# Mutating a minibinder against a C4-dicarboxylate ABC transporter substrate-binding protein

Target, from Desulfovibrionaceae: MFKKCAGTALALAMGASLALGGAAQAKGFKNLSFMGSYIGNHPTIVQVWEPFFKAAEEKFPGKNGLSFHYFGNNELYPEAESMTALTDGRVDFGTVRPSVFPGNMNLLAAVAIPGMCPNAIVGSLVTEELIEQFPEVRAELPKNSTPFTAWASAAYQIHTINPVRNMEELKGKKIIAWDATTLEIVKALGATPIRMTSTDTYLALSKGMGDGVLCPLAPLRSFKISEATKHHLILNVGVNTFVMNVHTPLWDDMPKDMQDWLKAEGGMKMALASGKSLDDGAIADTRWMEEQGHKFYYLSEEERARALEPLAVFTEKWKNEECRGIDPALVNKVLTFVQERSRFHTEQMKAGAYGDYKM

Starting binder: MKVKIVDRKGFYLVVVKRKDVYKVKKFFRSKGAEFLVSPSFEYLYDFIKDEDKEDFDESEAIATPDDNEYDVVVVDKDVDVEELK

Here is the predicted structure of the unmutated complex.
Amino acid sequence: MFKKCAGTALALAMGASLALGGAAQAKGFKNLSFMGSYIGNHPTIVQVWEPFFKAAEEKFPGKNGLSFHYFGNNELYPEAESMTALTDGRVDFGTVRPSVFPGNMNLLAAVAIPGMCPNAIVGSLVTEELIEQFPEVRAELPKNSTPFTAWASAAYQIHTINPVRNMEELKGKKIIAWDATTLEIVKALGATPIRMTSTDTYLALSKGMGDGVLCPLAPLRSFKISEATKHHLILNVGVNTFVMNVHTPLWDDMPKDMQDWLKAEGGMKMALASGKSLDDGAIADTRWMEEQGHKFYYLSEEERARALEPLAVFTEKWKNEECRGIDPALVNKVLTFVQERSRFHTEQMKAGAYGDYKM
Amino acid sequence: MKVKIVDRKGFYLVVVKRKDVYKVKKFFRSKGAEFLVSPSFEYLYDFIKDEDKEDFDESEAIATPDDNEYDVVVVDKDVDVEELK
């Protein structure tokens, strides 16, 4: 049904002079570049992107159809070039991680304020809603590109060699952080931060150079850190965010039915699917570690709220430093929106709206 | 636009400046061509049909990082690539 074949070209050739420009041949959108950081059997690749690529080929088959070529591990260009690659059209569907670009997407960064969003589902839905609702947020995104979808990482947790069951026991522990932001989070939580790379973390912990690490669950397995850290304090400290845009000239060249299909499969639908894939991944990692004898410690909502009170400093930093020069009324409107939507989606998730998840 | 074109039995290799990548992609799309843009030899090699892989010379394919160049492999030989120039 969606193949614009020689019959269409024939009809255009019978038309006015405009048919000469449009009658040559129906366009195909084959092997569009789709770039992300994930590799291998990553839950988002398997559960979201591969099914989406297959659905595209089924919906728009053949030479004049729609298909994607996935570039993993940021292999198409360095991550630092992701914004300009979208602007230039070097990528068709490109992922941008706002945290790589301090100063560029400051309103959007509200979702990643430590303590703002507790998991990937909530963070993904809030990020996509923020983009959809705020022209000023969309204006921060790469020039000459059109939003497709957005999502968030799984939440950050504390992983330790010996039991750390609550915030009192966390005080003064030496906790590894992999970047400047997580180092400040460790400090705000009352622990002693140690800066190092993810690849050095296992060896450092095995030599007793730290008590634990702040990261999501998945890296524990990837970097073999789970062999040292057998105790997990589940704080849901915050999430990182991602946006995927399409190069606007490419988008504008697509036929309307293809655009409409992409809007339906992207946006909030893909944001939710992406968040679910990452939270499902965290559940699977939890179960795997429990089978290995690991212990998981959870806080009540009230305990978590008290534990995260020191993170209020990051909201003030965001407002006063990162958003300097932005209209304060707009900054407050964005902050209020993000806080309200995070609260709303958290309650919906507890109510089972997105499936059976333990908070 | 300035492009380098390497003509092989089963494919073209087109080397293009960063600023022209989208124009080249748009050209090949308008012709219904099957192509891939990549800075990676492995992706370009894997994209080429098995019987044509022996004609792929990585010394000709690799974009020069300092020149902001990208490689495009086009496996559809029916396209009139002279139109790019």

All structures and binding effects described here were computed, and none should be taken as an experimental finding.

## 1. Val21→Met

When the binder was given Val21→Met, it was predicted to bind less strongly. Both side chains, in the first helix, lay against target Arg90. With methionine the pose shifted: the binder gained contacts near the target's N-terminus, but its Ser38 left target Phe71 and its Tyr70 left target Arg90. The longer side chain may have been harder to accommodate.

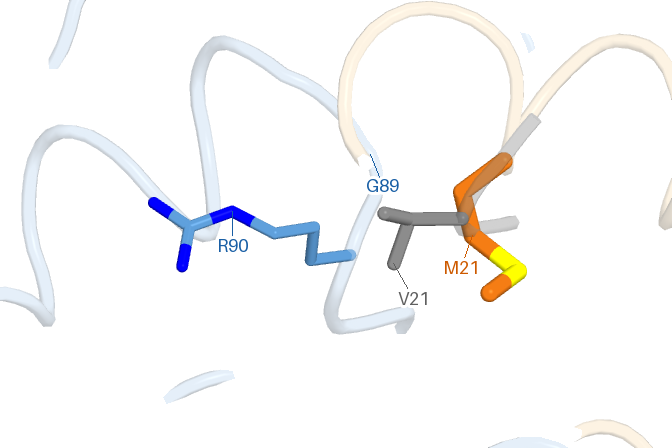
Val21→Met near target Gly89 and Arg90, with the old side chain gray, the new one orange and target residues blue. These views use one predicted model apiece and draw its polar contacts as dashes; the text follows the consensus of the predictions, so the two can differ.

## 2. Ser30→Glu

Following Ser30→Glu, predicted binding was about as tight as the baseline's. This first-helix serine had no steady target contact. Glutamate placed a negative charge near target Asp253, and binder Arg29 lost its salt bridge to target Asp92, apparently at little cost. The starting design remained the baseline.

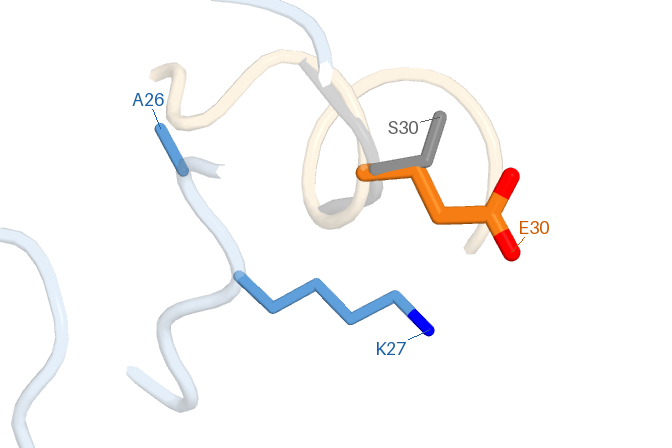
Ser30→Glu near target Ala26 and Lys27.

## 3. Leu36→Val

With Leu36→Val, predicted affinity rose. Leucine, on the third strand, had rested on target His69 and Phe71, whereas valine met target Asn31. Binder Arg29 traded target Asp92 and Leu250 for Gly28, and binder Val21 left target Arg90. A shorter, β-branched residue may have suited the strand, although the contacts alone did not explain the gain. This variant became the baseline.

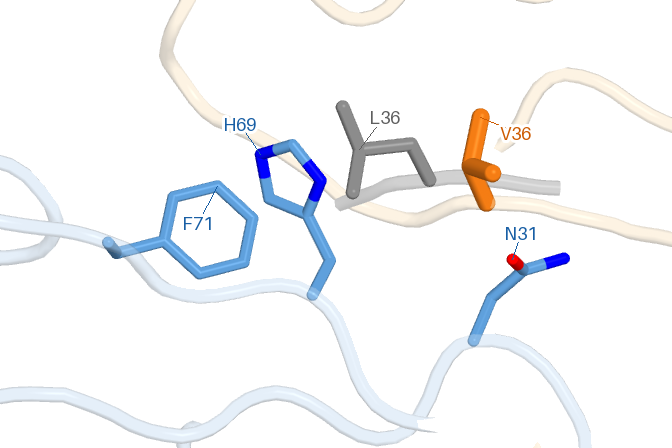
Leu36→Val with target Asn31, His69 and Phe71.

## 4. Ser38→Gln

When Ser38→Gln was modeled, the complex was greatly destabilized, and no reliable pose emerged. Serine, also on the third strand, had sat against target Phe71. There may have been too little room for glutamine.

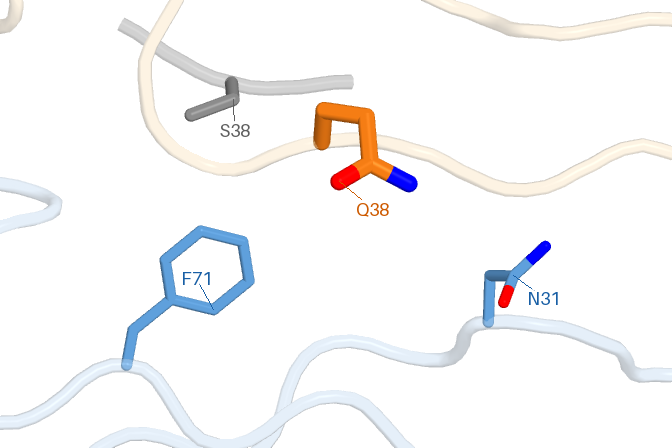
Ser38→Gln, overlaid on the earlier pose, near target Asn31 and Phe71.

## 5. Glu34→Lys and Tyr70→His

Together, Glu34→Lys and Tyr70→His pushed predicted binding downward. Neither position, in a loop and the fourth strand respectively, touched the target steadily before or after. The binder shifted, forming salt bridges from Arg29 to target Asp92 and from Asp71 to target Arg90. These seemingly did not make up for lost packing on target Gly28, Asn31 and Phe71.

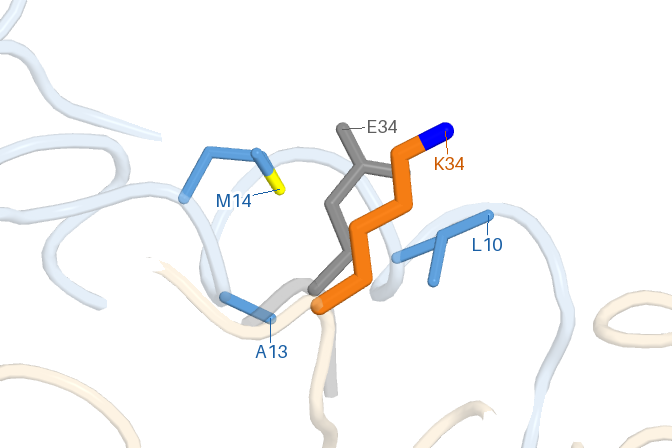
Glu34→Lys, with the old binder overlaid on the new pose, near target Leu10, Ala13 and Met14.

## 6. Ser30→Glu, Pro39→Ser and Tyr43→Val

Once Ser30→Glu, Pro39→Ser and Tyr43→Val were introduced, the design became a tighter binder in the model. Loop residue Pro39 had only packed against target Leu76, but serine hydrogen-bonded to that residue's backbone, including a backbone-to-backbone bond. Unlike proline, serine has both an amide hydrogen and a hydroxyl to offer.

In the second helix, Val43 kept tyrosine's contact with target Phe71 and exchanged His69 for Glu75. Binder Glu30 only grazed target Lys27. The pose shifted, and binder Arg18 formed a salt bridge with target Asp88. The new hydrogen bonding was a plausible cause of the gain, but it was not tested separately. All three mutations entered the baseline.

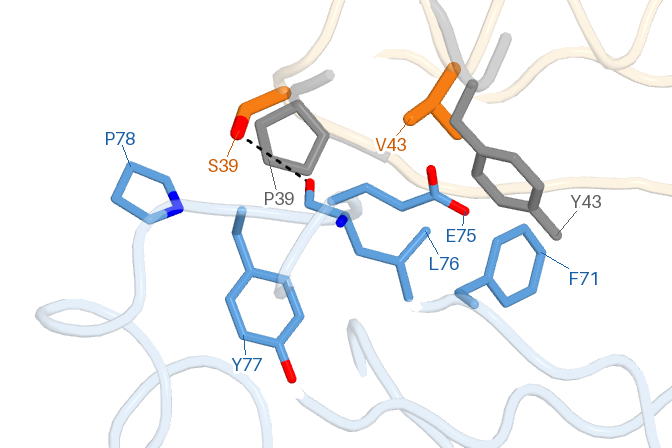
Tyr43→Val and Pro39→Ser, with the old binder overlaid on the new pose, near target Phe71, Glu75, Leu76, Tyr77 and Pro78.

## 7. Lys25→Arg, Lys26→Arg, Tyr70→Phe and Glu83→Ser

Given Lys25→Arg, Lys26→Arg, Tyr70→Phe and Glu83→Ser, the binder was expected to bind less strongly. Arg25 preserved lysine's hydrogen bond to the target Gly89 backbone and salt bridge to Asp92, and also reached target Ser33 and Arg90. Arg26 kept the salt bridge to target Asp253, Phe70 stayed against target Arg90, and position 83 made no steady contact. These contacts offered no explanation for the decline.

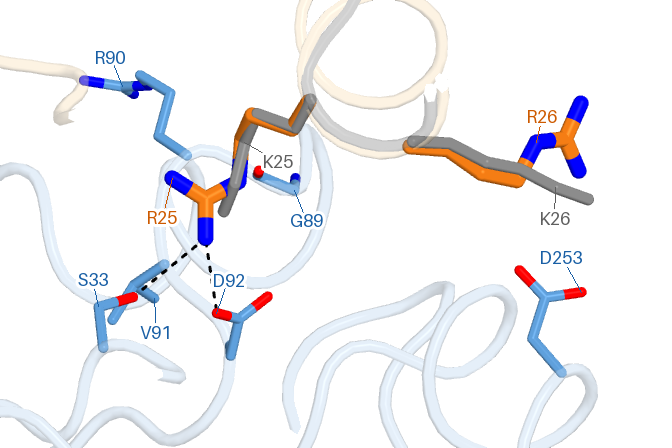
Lys25→Arg and Lys26→Arg, with the old binder overlaid on the new pose, near target Ser33, Gly89, Arg90, Val91, Asp92 and Asp253.

## 8. Ile62→Ala and Thr64→Lys

Following Ile62→Ala and Thr64→Lys, the binder was predicted to bind more tightly. Neither site, in the third helix and the loop after it, had a steady target contact before or after. The pose shifted and binder Ser39 gained packing on target Tyr77, so the effect was probably indirect. Both mutations were carried forward.

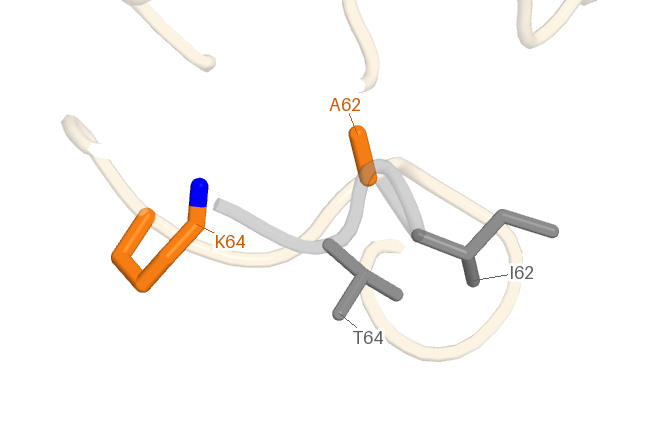
Ile62→Ala and Thr64→Lys, with the old binder overlaid on the new pose and no target residue close enough to draw.

## 9. Lys9→Glu

With Lys9→Glu, predicted affinity fell far below the baseline's. The model could no longer place the binder with confidence. This loop lysine had no steady target contact, so the interface did not account for the cost of reversing its charge.

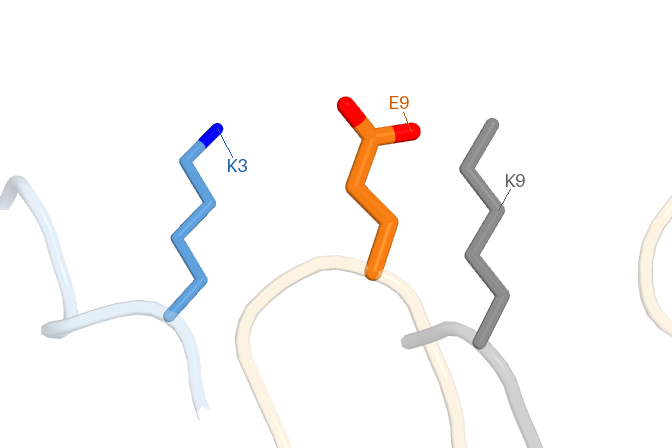
Lys9→Glu, overlaid on the earlier pose, near target Lys3.

## 10. Tyr12→Arg, Lys77→Glu and Asp80→Glu

When Tyr12→Arg, Lys77→Glu and Asp80→Glu were modeled, the complex was severely destabilized and its pose became uncertain. None of the original residues had engaged the target steadily. Replacing an aromatic on the second strand, or altering the loop's charges, might have disturbed the binder's own fold.

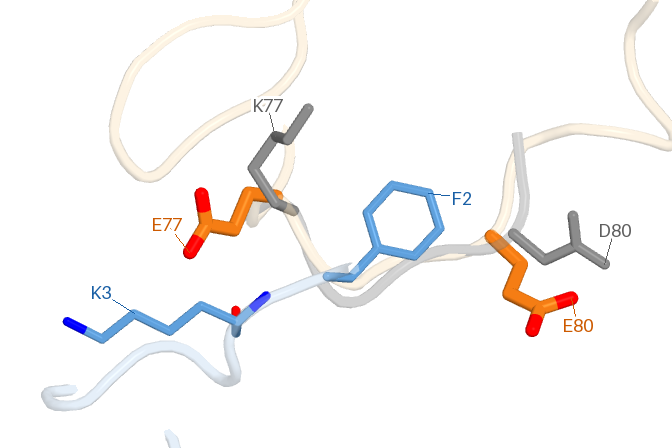
Asp80→Glu and Lys77→Glu, overlaid on the earlier pose, near target Phe2 and Lys3.

## 11. Tyr70→Leu

Tyr70→Leu pushed predicted binding sharply downward. Leucine still touched target Arg90, as tyrosine had, but the binder shifted. Its Val21 and Val37 lost their packing on that arginine, and its Ser38 left target Leu76. Leucine's branched shape may have fitted poorly where a flat ring had been.

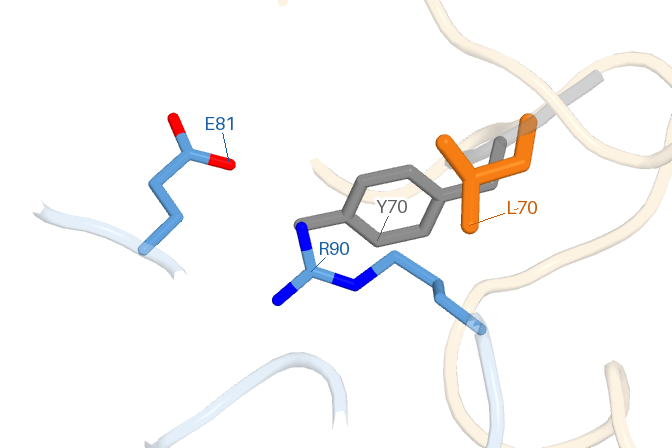
Tyr70→Leu with target Glu81 and Arg90.

## 12. Tyr45→Lys, Ser59→Thr, Tyr70→Ala and Asp71→Leu

Once Tyr45→Lys, Ser59→Thr, Tyr70→Ala and Asp71→Leu were introduced, the design was predicted to be a tighter binder. Of these positions, only 70 steadily touched the target, with alanine retaining the contact to Arg90. In the shifted pose, binder Arg18 switched its salt bridge from target Asp88 to Glu81 and packed along Arg90, while binder Val21 reached target Gly89. Alanine may have left room that leucine did not, though the accompanying mutations could equally have been responsible. All four joined the baseline.

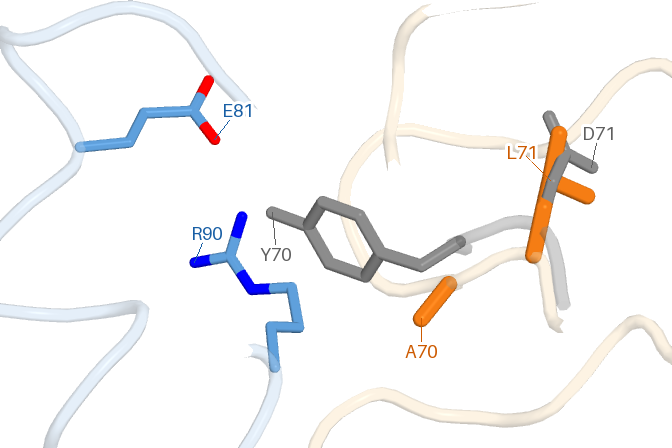
Tyr70→Ala and Asp71→Leu with target Glu81 and Arg90.

## 13. Arg18→Tyr, Tyr22→Phe, Lys25→Ala and Phe47→Asp

Given Arg18→Tyr, Tyr22→Phe, Lys25→Ala and Phe47→Asp, the binder was predicted to bind far less strongly, with no dependable pose. The mutations removed the charges paired with target Glu81 and Asp92, along with the Tyr22 hydroxyl that could account for its hydrogen bond to target Asp253. Binder Phe47 had only brushed target His69. Stripping polar groups from the first helix was a likely cause, but no single mutation could be blamed.

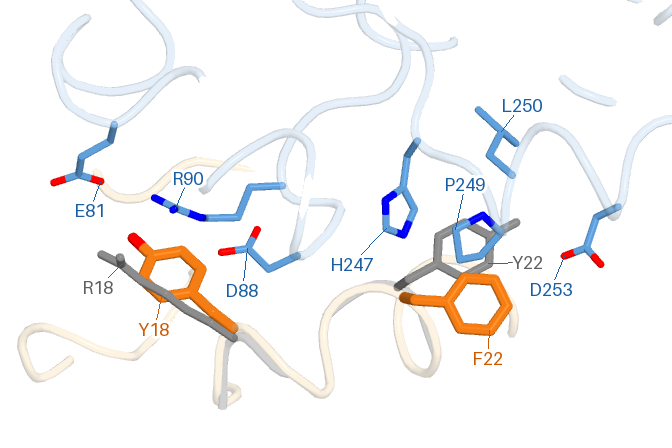
Tyr22→Phe and Arg18→Tyr, overlaid on the earlier pose, near target Glu81, Asp88, Arg90, His247, Pro249, Leu250 and Asp253.

## 14. Lys25→Arg, Glu30→Asn and Phe47→Pro

Following Lys25→Arg, Glu30→Asn and Phe47→Pro, predicted binding was much weaker and the pose was unresolved. Binder Lys25 had bonded to target Gly89 and Asp92, while Glu30 and Phe47 were peripheral. Arginine had preserved those bonds in variant 7, although that variant also declined. Proline may additionally have distorted the second helix.

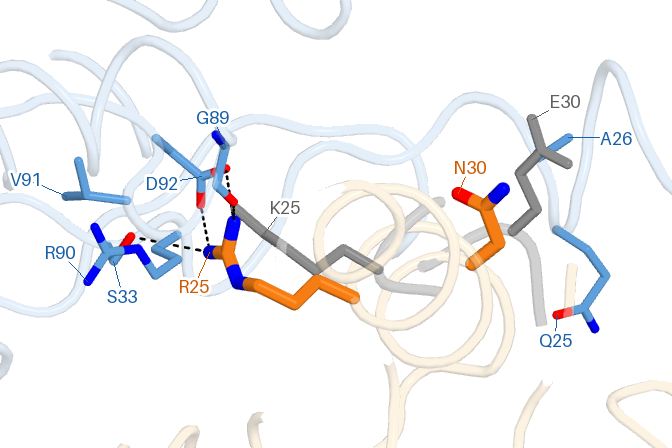
Lys25→Arg and Glu30→Asn near target Gln25, Ala26, Ser33, Gly89, Arg90, Val91 and Asp92.

## 15. Arg29→Val and Glu30→Ala

With Arg29→Val and Glu30→Ala, predicted affinity dropped steeply, and no trustworthy pose was found. Binder Arg29 had lain against target Phe29 and formed a salt bridge with Asp253, whereas Glu30 only skimmed target Gln25. Valine lacks arginine's reach and charge, making it the likelier cause, though it was not tested alone.

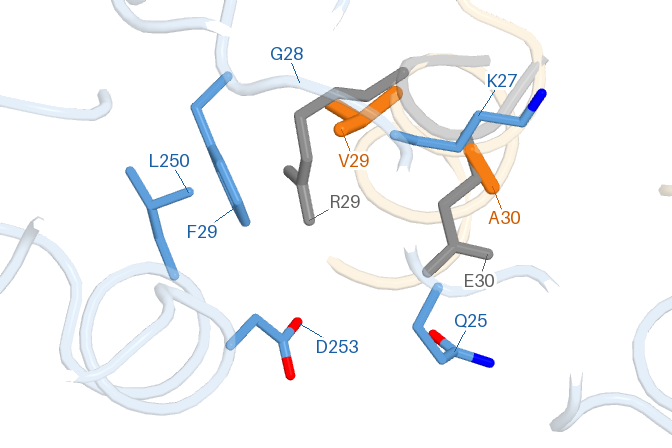
Arg29→Val and Glu30→Ala, overlaid on the earlier pose, near target Gln25, Lys27, Gly28, Phe29, Leu250 and Asp253.

## What the predictions favored

The best design was variant 12, which also carried the mutations from variants 3, 6 and 8. It was predicted to bind far better than the starting binder, with a confidently modeled interface.

Final binder: MKVKIVDRKGFYLVVVKRKDVYKVKKFFREKGAEFVVSSSFEVLKDFIKDEDKEDFDETEAAAKPDDNEALVVVVDKDVDVEELK

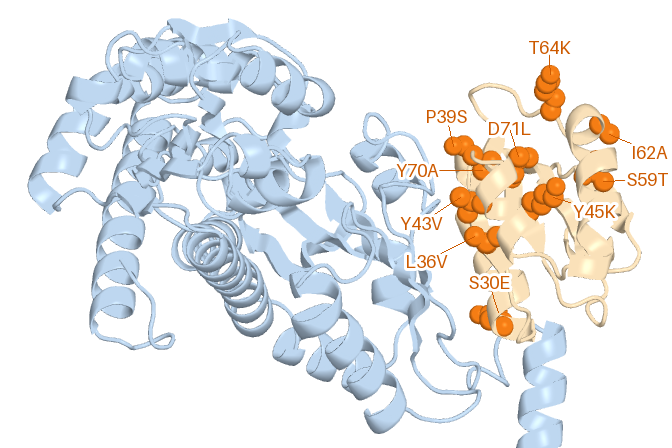
The final complex, with the target pale blue, the binder pale orange and side chains that differ from the start as orange spheres.

The predictions favored a positively charged first helix facing the target's acidic residues: Arg18 paired with target Glu81, Lys25 with Asp92, and Lys26 and Arg29 with Asp253. Binder Tyr22 supplied a ring against target His247, Pro249 and Leu250, plus a hydrogen bond to Asp253.

Elsewhere they favored compact side chains. Binder Val21, Val37 and Ala70 packed around target Arg90, and Val36 and Val43 met target Phe71. Binder Ser38 and Ser39 hydrogen-bonded to the backbone of target Leu76.

The clearest things to avoid, each modeled alone, were methionine at binder position 21, glutamine at 38, leucine at 70 and glutamate at 9. Grouped mutations also argued, less decisively, against removing the first helix's positive charges or exchanging its lysines at 25 and 26 for arginine.